Redesigning an antibody Fv against a Peptoclostridium ACT domain

The target is an ACT domain-containing protein from Peptoclostridium, possibly just one domain of it: MERMLSLKVESGMETLLRVVGVLRRKEFDIKNLQMDFSQCGGSSLLITLNDSEKQGLKQAIKQMEKLVDVYEITEFKGEN

The site is rich in basic residues. Its helices carry R18, R25 and K26, along with K58, Q59, K62, Q63, E65 and K66. Loops contribute E27, K54, Q55, L67, V68 and V70, and a strand adds Y71 to I73. Every structure and outcome here is a computed prediction, and none has been measured.

The starting Fv is: VH: QVQLVQSGAELKKPGASVKLSCKASGYTYKGYSFSWVKQATGQGLEWIGEIIVLADLAYYNEKFKGRATLTADKSTSTAYMELRSLRSEDSAVYFCARDEHRDDSAIWGTGTTVTVSS VL: DIQMTQSPSSLSASVGDRVTITCKASDHVGDNLAWYQQKPGQAPRLLISGASTLQTGVPSRFSGSGTGKDYTLTISSLQPEDFATYYCQQDYSDTSTFGGGTKVEIK

Computed backbone of the complex, before any changes:
Amino acid sequence: MERMLSLKVESGMETLLRVVGVLRRKEFDIKNLQMDFSQCGGSSLLITLNDSEKQGLKQAIKQMEKLVDVYEITEFKGEN
Amino acid sequence: QVQLVQSGAELKKPGASVKLSCKASGYTYKGYSFSWVKQATGQGLEWIGEIIVLADLAYYNEKFKGRATLTADKSTSTAYMELRSLRSEDSAVYFCARDEHRDDSAIWGTGTTVTVSS
Amino acid sequence: DIQMTQSPSSLSASVGDRVTITCKASDHVGDNLAWYQQKPGQAPRLLISGASTLQTGVPSRFSGSGTGKDYTLTISSLQPEDFATYYCQQDYSDTSTFGGGTKVEIK
């Protein structure tokens, strides 16, 4: 079951590298990553993953909340 | 460099509560989780839990759930662990540790000794 | 919870010996395995993260290996300052766990 997580991040590429590193190390099942870099503030990063009890959305949120320069984390619900 | 300064030793009676503190010192930092670890005299390390400071969410070892409460104060860079209904088995050194994901390193406090005497 | 079974619980060795400590996880932990050294009266010191990544300032005689569930810390030539207790730790699941520890003593 795919779930989508939206992050607002600072330090653009450097923060992207940390996010990807955590996603790989914790073995999340990632379907898509999209990042829009911004010159006028924080950038946004959208993560699509397969949810599970062990390494799914809940665990991904926990890990992203621990990262420096990740400051807004929301589940993107997509179409209503 | 960041150092973790833990509160002083505690002497408690069975049934009491204790609240330990762990303050990041050295510079203002954006640390986002603190872990707490127990070590009884001559024993190994036992993970109690962690608190994610930005989210104000705590995760616990099942053995301590219901007795331990982890909190944090973002403005003072201080984490707290309260342990209730103390027993003699709770006599131990309690460490705090911080995982800085920026450098993938761990920083440990020097520990706080809690003695529970009947 | 993922249990970490560490062996041996203690060992005696001489300076210059090759020392091997093992840690077996009850479930998959991947690269989320750390090794710590602890001397009496001190906080643990991180030696190895990510199963095999040596931390800054840690001597190259220390190495870590393993994957999945089976991990090894190796000290290639034991030095006097290496007599300590060693712990593995997993941080893959929501609840972290330590191995029972291995005390390395001078023979």

Binder residues carry H: or L: for the heavy or light chain, and target residues have no prefix. Numbering runs sequentially along each chain, without an antibody scheme. Each design is made from and compared with the baseline, the best design so far.

H:Y59→R + L:Y92→F ranks lower than the start. H:Y59 lies against K62, while L:Y92 rests on K54 and Q55 and forms a backbone hydrogen bond to Q55. The variant has no reliable pose. Arginine beside K62 could be repulsive, but the lost hydroxyl at L:92 may matter too.

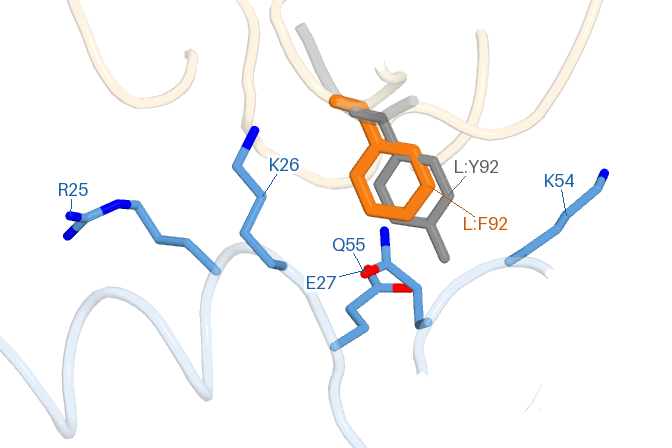
L:Y92→F near R25, K26, E27, K54 and Q55, with the old side chain gray, the new one orange and target residues blue. These views use one predicted model apiece and draw its polar contacts as dashes; the text follows the consensus of the predictions, so the two can differ.

With L:H28→V + L:D31→Y, the modelled interface deteriorates. In CDR-L1, L:H28 hydrogen-bonds to E27 and L:D31 forms a salt bridge with R24. Valine cannot supply that side-chain hydrogen bond and tyrosine lacks the charge, which may be why no convincing pose emerges.

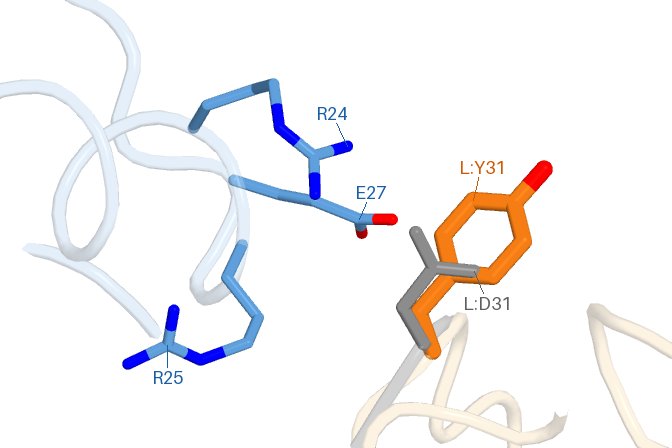
L:D31→Y overlaid on the baseline pose, near R24, R25 and E27.

H:D104→I + L:D94→I ranks about level with the baseline. H:104 has no consistent contact either way. The pose shifts, and L:94 trades its backbone hydrogen bond to K62 for backbone bonds and packing with E53 and K58, while H:L54 reaches I73. The contacts move without a net benefit, so the start stays in place.

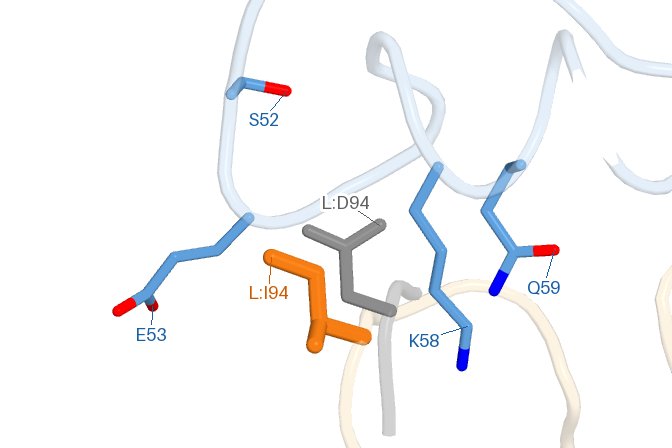
L:D94→I near S52, E53, K58 and Q59, with the old binder overlaid on the new pose.

H:L57→K + L:D91→V + L:S93→V ranks higher and becomes the baseline. The leucine in CDR-H2 only grazes E65, whereas lysine lies along it and forms a salt bridge. L:V91 keeps the backbone hydrogen bond to K26, and L:V93 gives up serine's faint contact with K62. As the pose shifts, H:D103 gains salt bridges with K26 and K66. Better charge pairing is a plausible explanation, though the mutations share the credit.

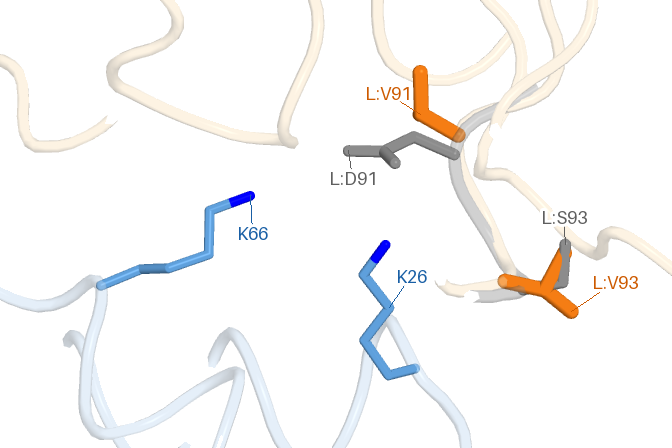
L:D91→V and L:S93→V, with K26 and K66.

The modelled interface improves with H:H101→E, which is carried forward. Histidine at this CDR-H3 position has no consistent contact, and glutamate just brushes R18 and R25. No salt bridge appears, so the benefit may be longer-range attraction to these arginines.

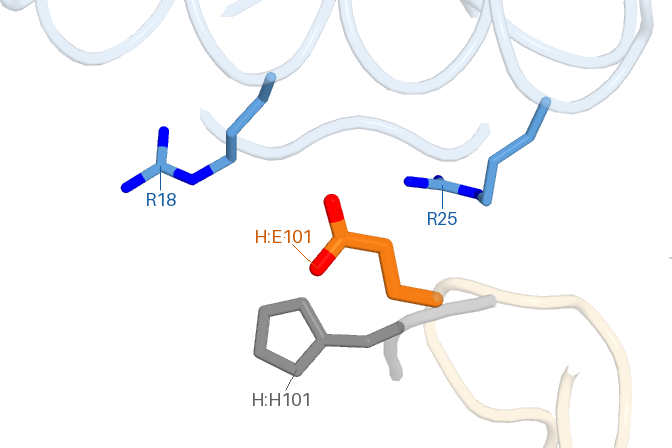
H:H101→E beside R18 and R25.

H:A55→G + L:N32→G ranks far lower. In the baseline, H:A55 sits against E65 and L:N32 hydrogen-bonds to the backbone of R25. Glycine removes both side chains and may loosen both loops, and the model finds no dependable pose.

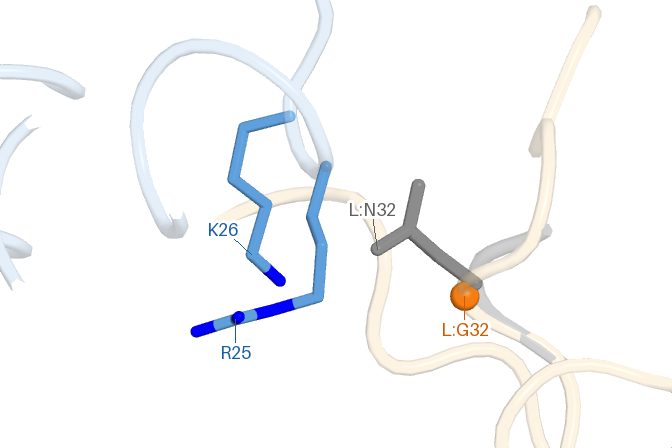
L:N32→G overlaid on the baseline pose, beside R25 and K26.

Reverting with L:V93→S ranks lower. Valine has no persistent target contact, and serine only skims Q59, so the contacts don't explain it. Valine does earn its place in this background, perhaps by shaping CDR-L3.

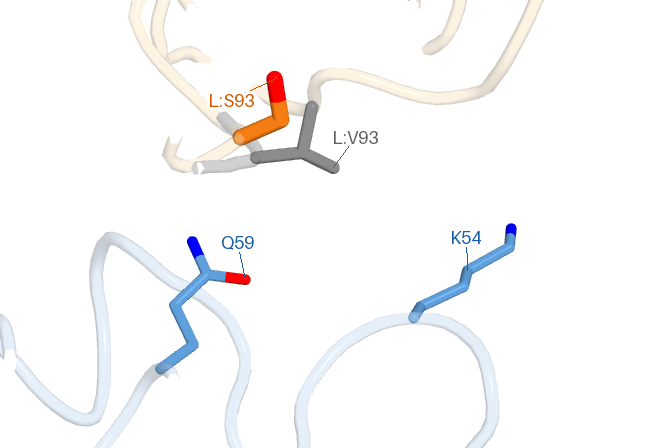
L:V93→S near K54 and Q59.

Under H:D103→T + L:H28→K, the modelled interface deteriorates sharply. H:D103 pairs with K26 and K66 and hydrogen-bonds to Q63, and threonine keeps none of this. L:K28 replaces histidine's hydrogen bond to E27 with a salt bridge, and H:E101 gains one with R18, but H:R102 leaves R25. Losing the acid that links both helices is the likelier cause, though it isn't tested alone.

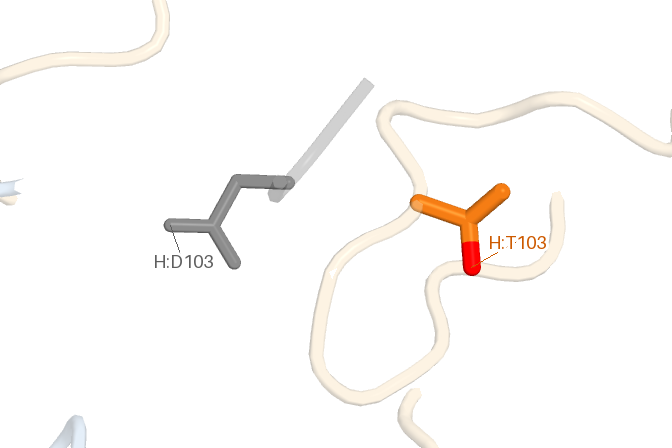
H:D103→T with the old binder overlaid on the new pose, where no target residue is near enough to draw.

L:N32→A ranks much lower. Alanine loses the hydrogen bond to the R25 backbone and hardly reaches K26. The H:D103–K26 and L:D27–K54 salt bridges and the L:H28–E27 hydrogen bond also go, despite new bonds to Q59 and K66. Since this is a single mutation, it suggests that the asparagine's amide positions the surrounding interface.

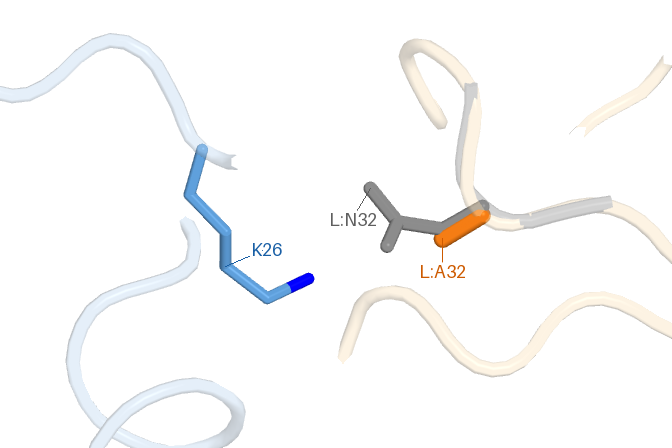
L:N32→A beside K26, with the old binder overlaid on the new pose.

H:D99→Y + H:R102→W + L:N32→L also ranks far below the baseline, with no trustworthy pose. H:D99 has no regular contact, and H:R102 lies against R25 despite their like charges. The aromatics may fit poorly, but leucine, like glycine and alanine, cannot make the side-chain hydrogen bond at L:32, and that could be enough.

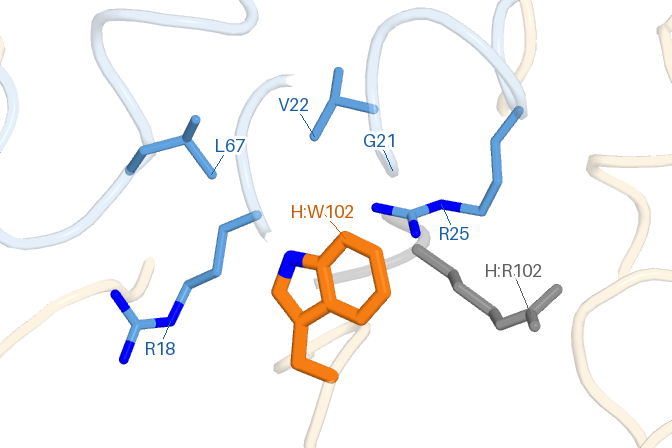
H:R102→W overlaid on the baseline pose, near R18, V22, R25 and L67.

The modelled interface deteriorates badly with H:Y59→L + L:V93→I. Leucine retains only a trace of tyrosine's packing on K62. Isoleucine gains contact with K58 and a backbone hydrogen bond to K62, but its neighbor L:Y92 loses E27 and Q55. Either the missing ring or a displaced CDR-L3 could be responsible.

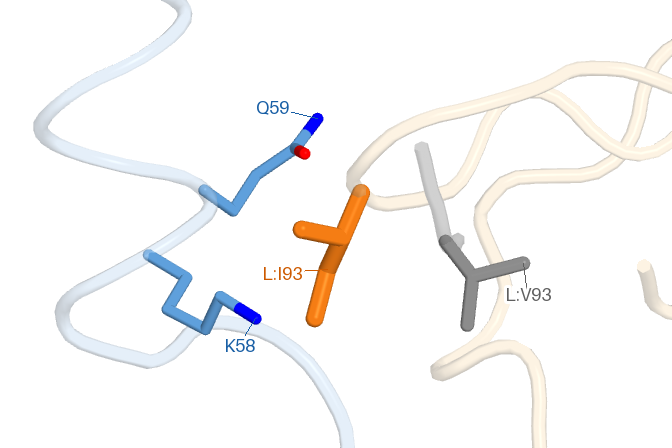
L:V93→I near K58 and Q59, with the old binder overlaid on the new pose.

H:A55→G + L:G30→K ranks far lower. L:G30 sits at the edge of contact with E27, where lysine might pair, but R25 and K26 are close as well. Alanine's contact with E65 is again removed. Without a credible pose, the two effects can't be separated.

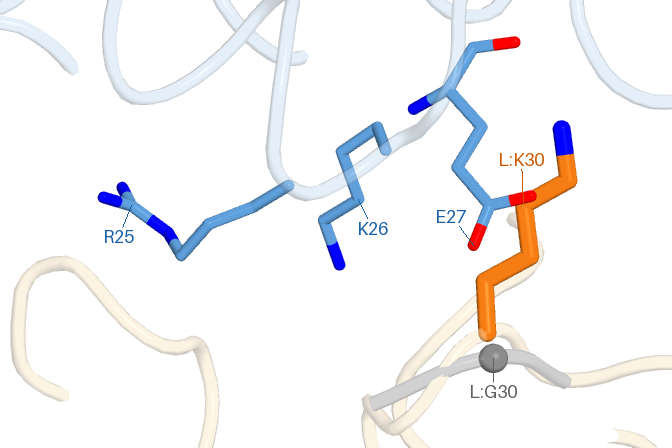
L:G30→K overlaid on the baseline pose, near R25, K26 and E27.

For H:G31→M + H:Y59→F + L:G30→R, the ranking drops steeply. Methionine turns a marginal contact into packing on K66 and L67, phenylalanine stays on K62, and arginine forms a salt bridge with E27. However, L:H28 and L:Y92 stop packing on E27, and L:Y92 on Q55, although it gains a hydrogen bond to E27. Arginine may be crowding out useful neighbors.

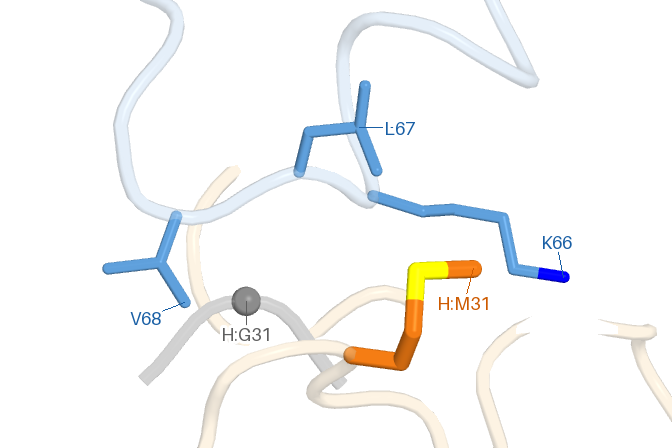
H:G31→M beside K66, L67 and V68.

H:G31→A + H:Y32→I leaves the ranking essentially unchanged and is not kept. Alanine loses glycine's slight contact with K66, L67 and V68, while isoleucine packs on K66 and V68, where tyrosine only grazes K66. This part of CDR-H1 seems tolerant, or the effects cancel.

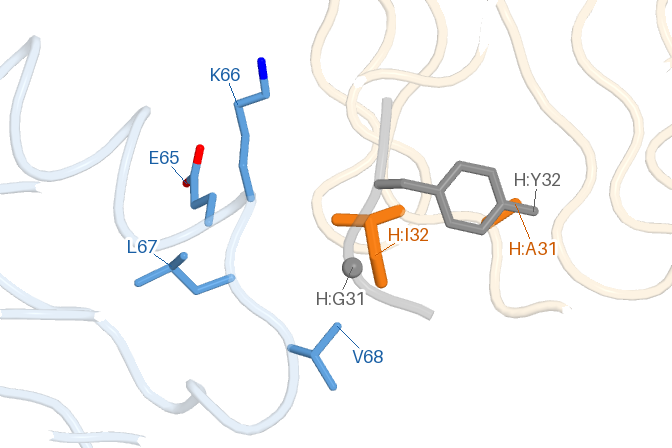
H:G31→A and H:Y32→I, near E65, K66, L67 and V68.

H:E50→W + H:E101→D + L:V93→Q ranks much lower and yields no settled pose. H:E50 forms salt bridges with K62 and K66, so a bulky neutral ring there is the main suspect. Aspartate also shortens the reach toward R18 and R25, and glutamine replaces a valine that matters despite making no lasting contact.

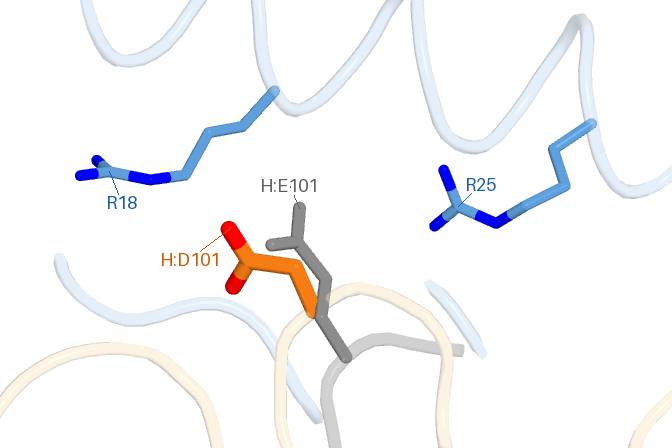
H:E101→D beside R18 and R25.

With H:L54→R + H:A55→W, the modelled interface improves, giving a new baseline. The leucine has no consistent contact, but arginine hydrogen-bonds to the backbone of L67 and V70 and rests on V68. Tryptophan keeps alanine's contact with E65, bonds to its backbone and extends over Y71 and I73. H:D99 also gains a salt bridge with K66. The pair probably works by offering donors to exposed backbone carbonyls and covering the strand's hydrophobic side chains.

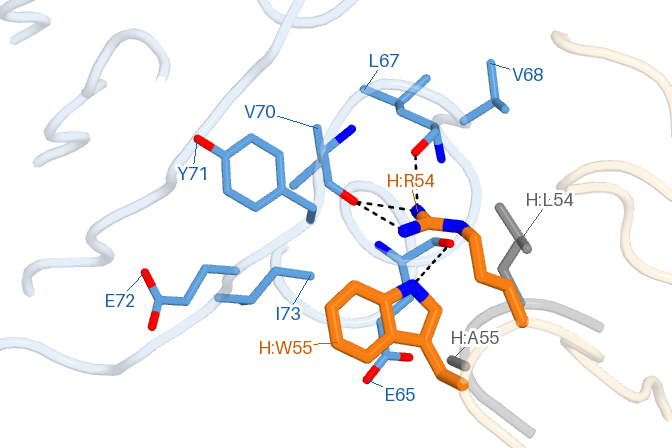
H:L54→R and H:A55→W, with E65, L67, V68, V70, Y71 and I73.

That design is the best overall, carrying H:L54→R + H:A55→W + H:L57→K + H:H101→E + L:D91→V + L:S93→V. It ranks far above the start, though its predicted interface is only moderately confident.

Its sequence is: VH: QVQLVQSGAELKKPGASVKLSCKASGYTYKGYSFSWVKQATGQGLEWIGEIIVRWDKAYYNEKFKGRATLTADKSTSTAYMELRSLRSEDSAVYFCARDEERDDSAIWGTGTTVTVSS VL: DIQMTQSPSSLSASVGDRVTITCKASDHVGDNLAWYQQKPGQAPRLLISGASTLQTGVPSRFSGSGTGKDYTLTISSLQPEDFATYYCQQVYVDTSTFGGGTKVEIK

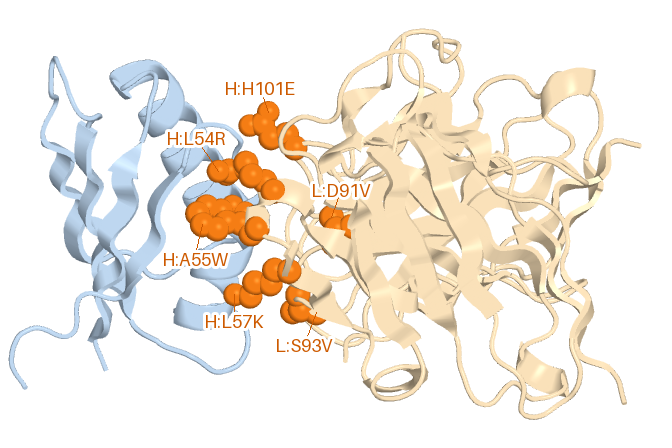
The final complex, with the target pale blue, the binder pale orange and side chains that differ from the start as orange spheres.

For this target, the predictions favor acids facing the basic helices: H:E50, H:D99 and H:D103 around K26, K62 and K66, and H:E101 near R18 and R25. Around E65 and the following loop and strand, they favor long donors and a large aromatic, namely H:R54, H:W55 and H:K57, supported as groups of mutations. On the light chain, the clearest preferences are L:N32 for the R25 backbone and valine over serine at L:93. H:Y59 on K62, L:H28 on E27 and L:Y92 on Q55 also look worth keeping.

The predictions argue against removing the L:32 amide. Less certainly, since these changes come only in combinations, they disfavor neutralizing H:50 or H:103, glycine at H:55 and long basic side chains at L:30. A new salt bridge is no guarantee of a higher rank when established contacts are lost along with it.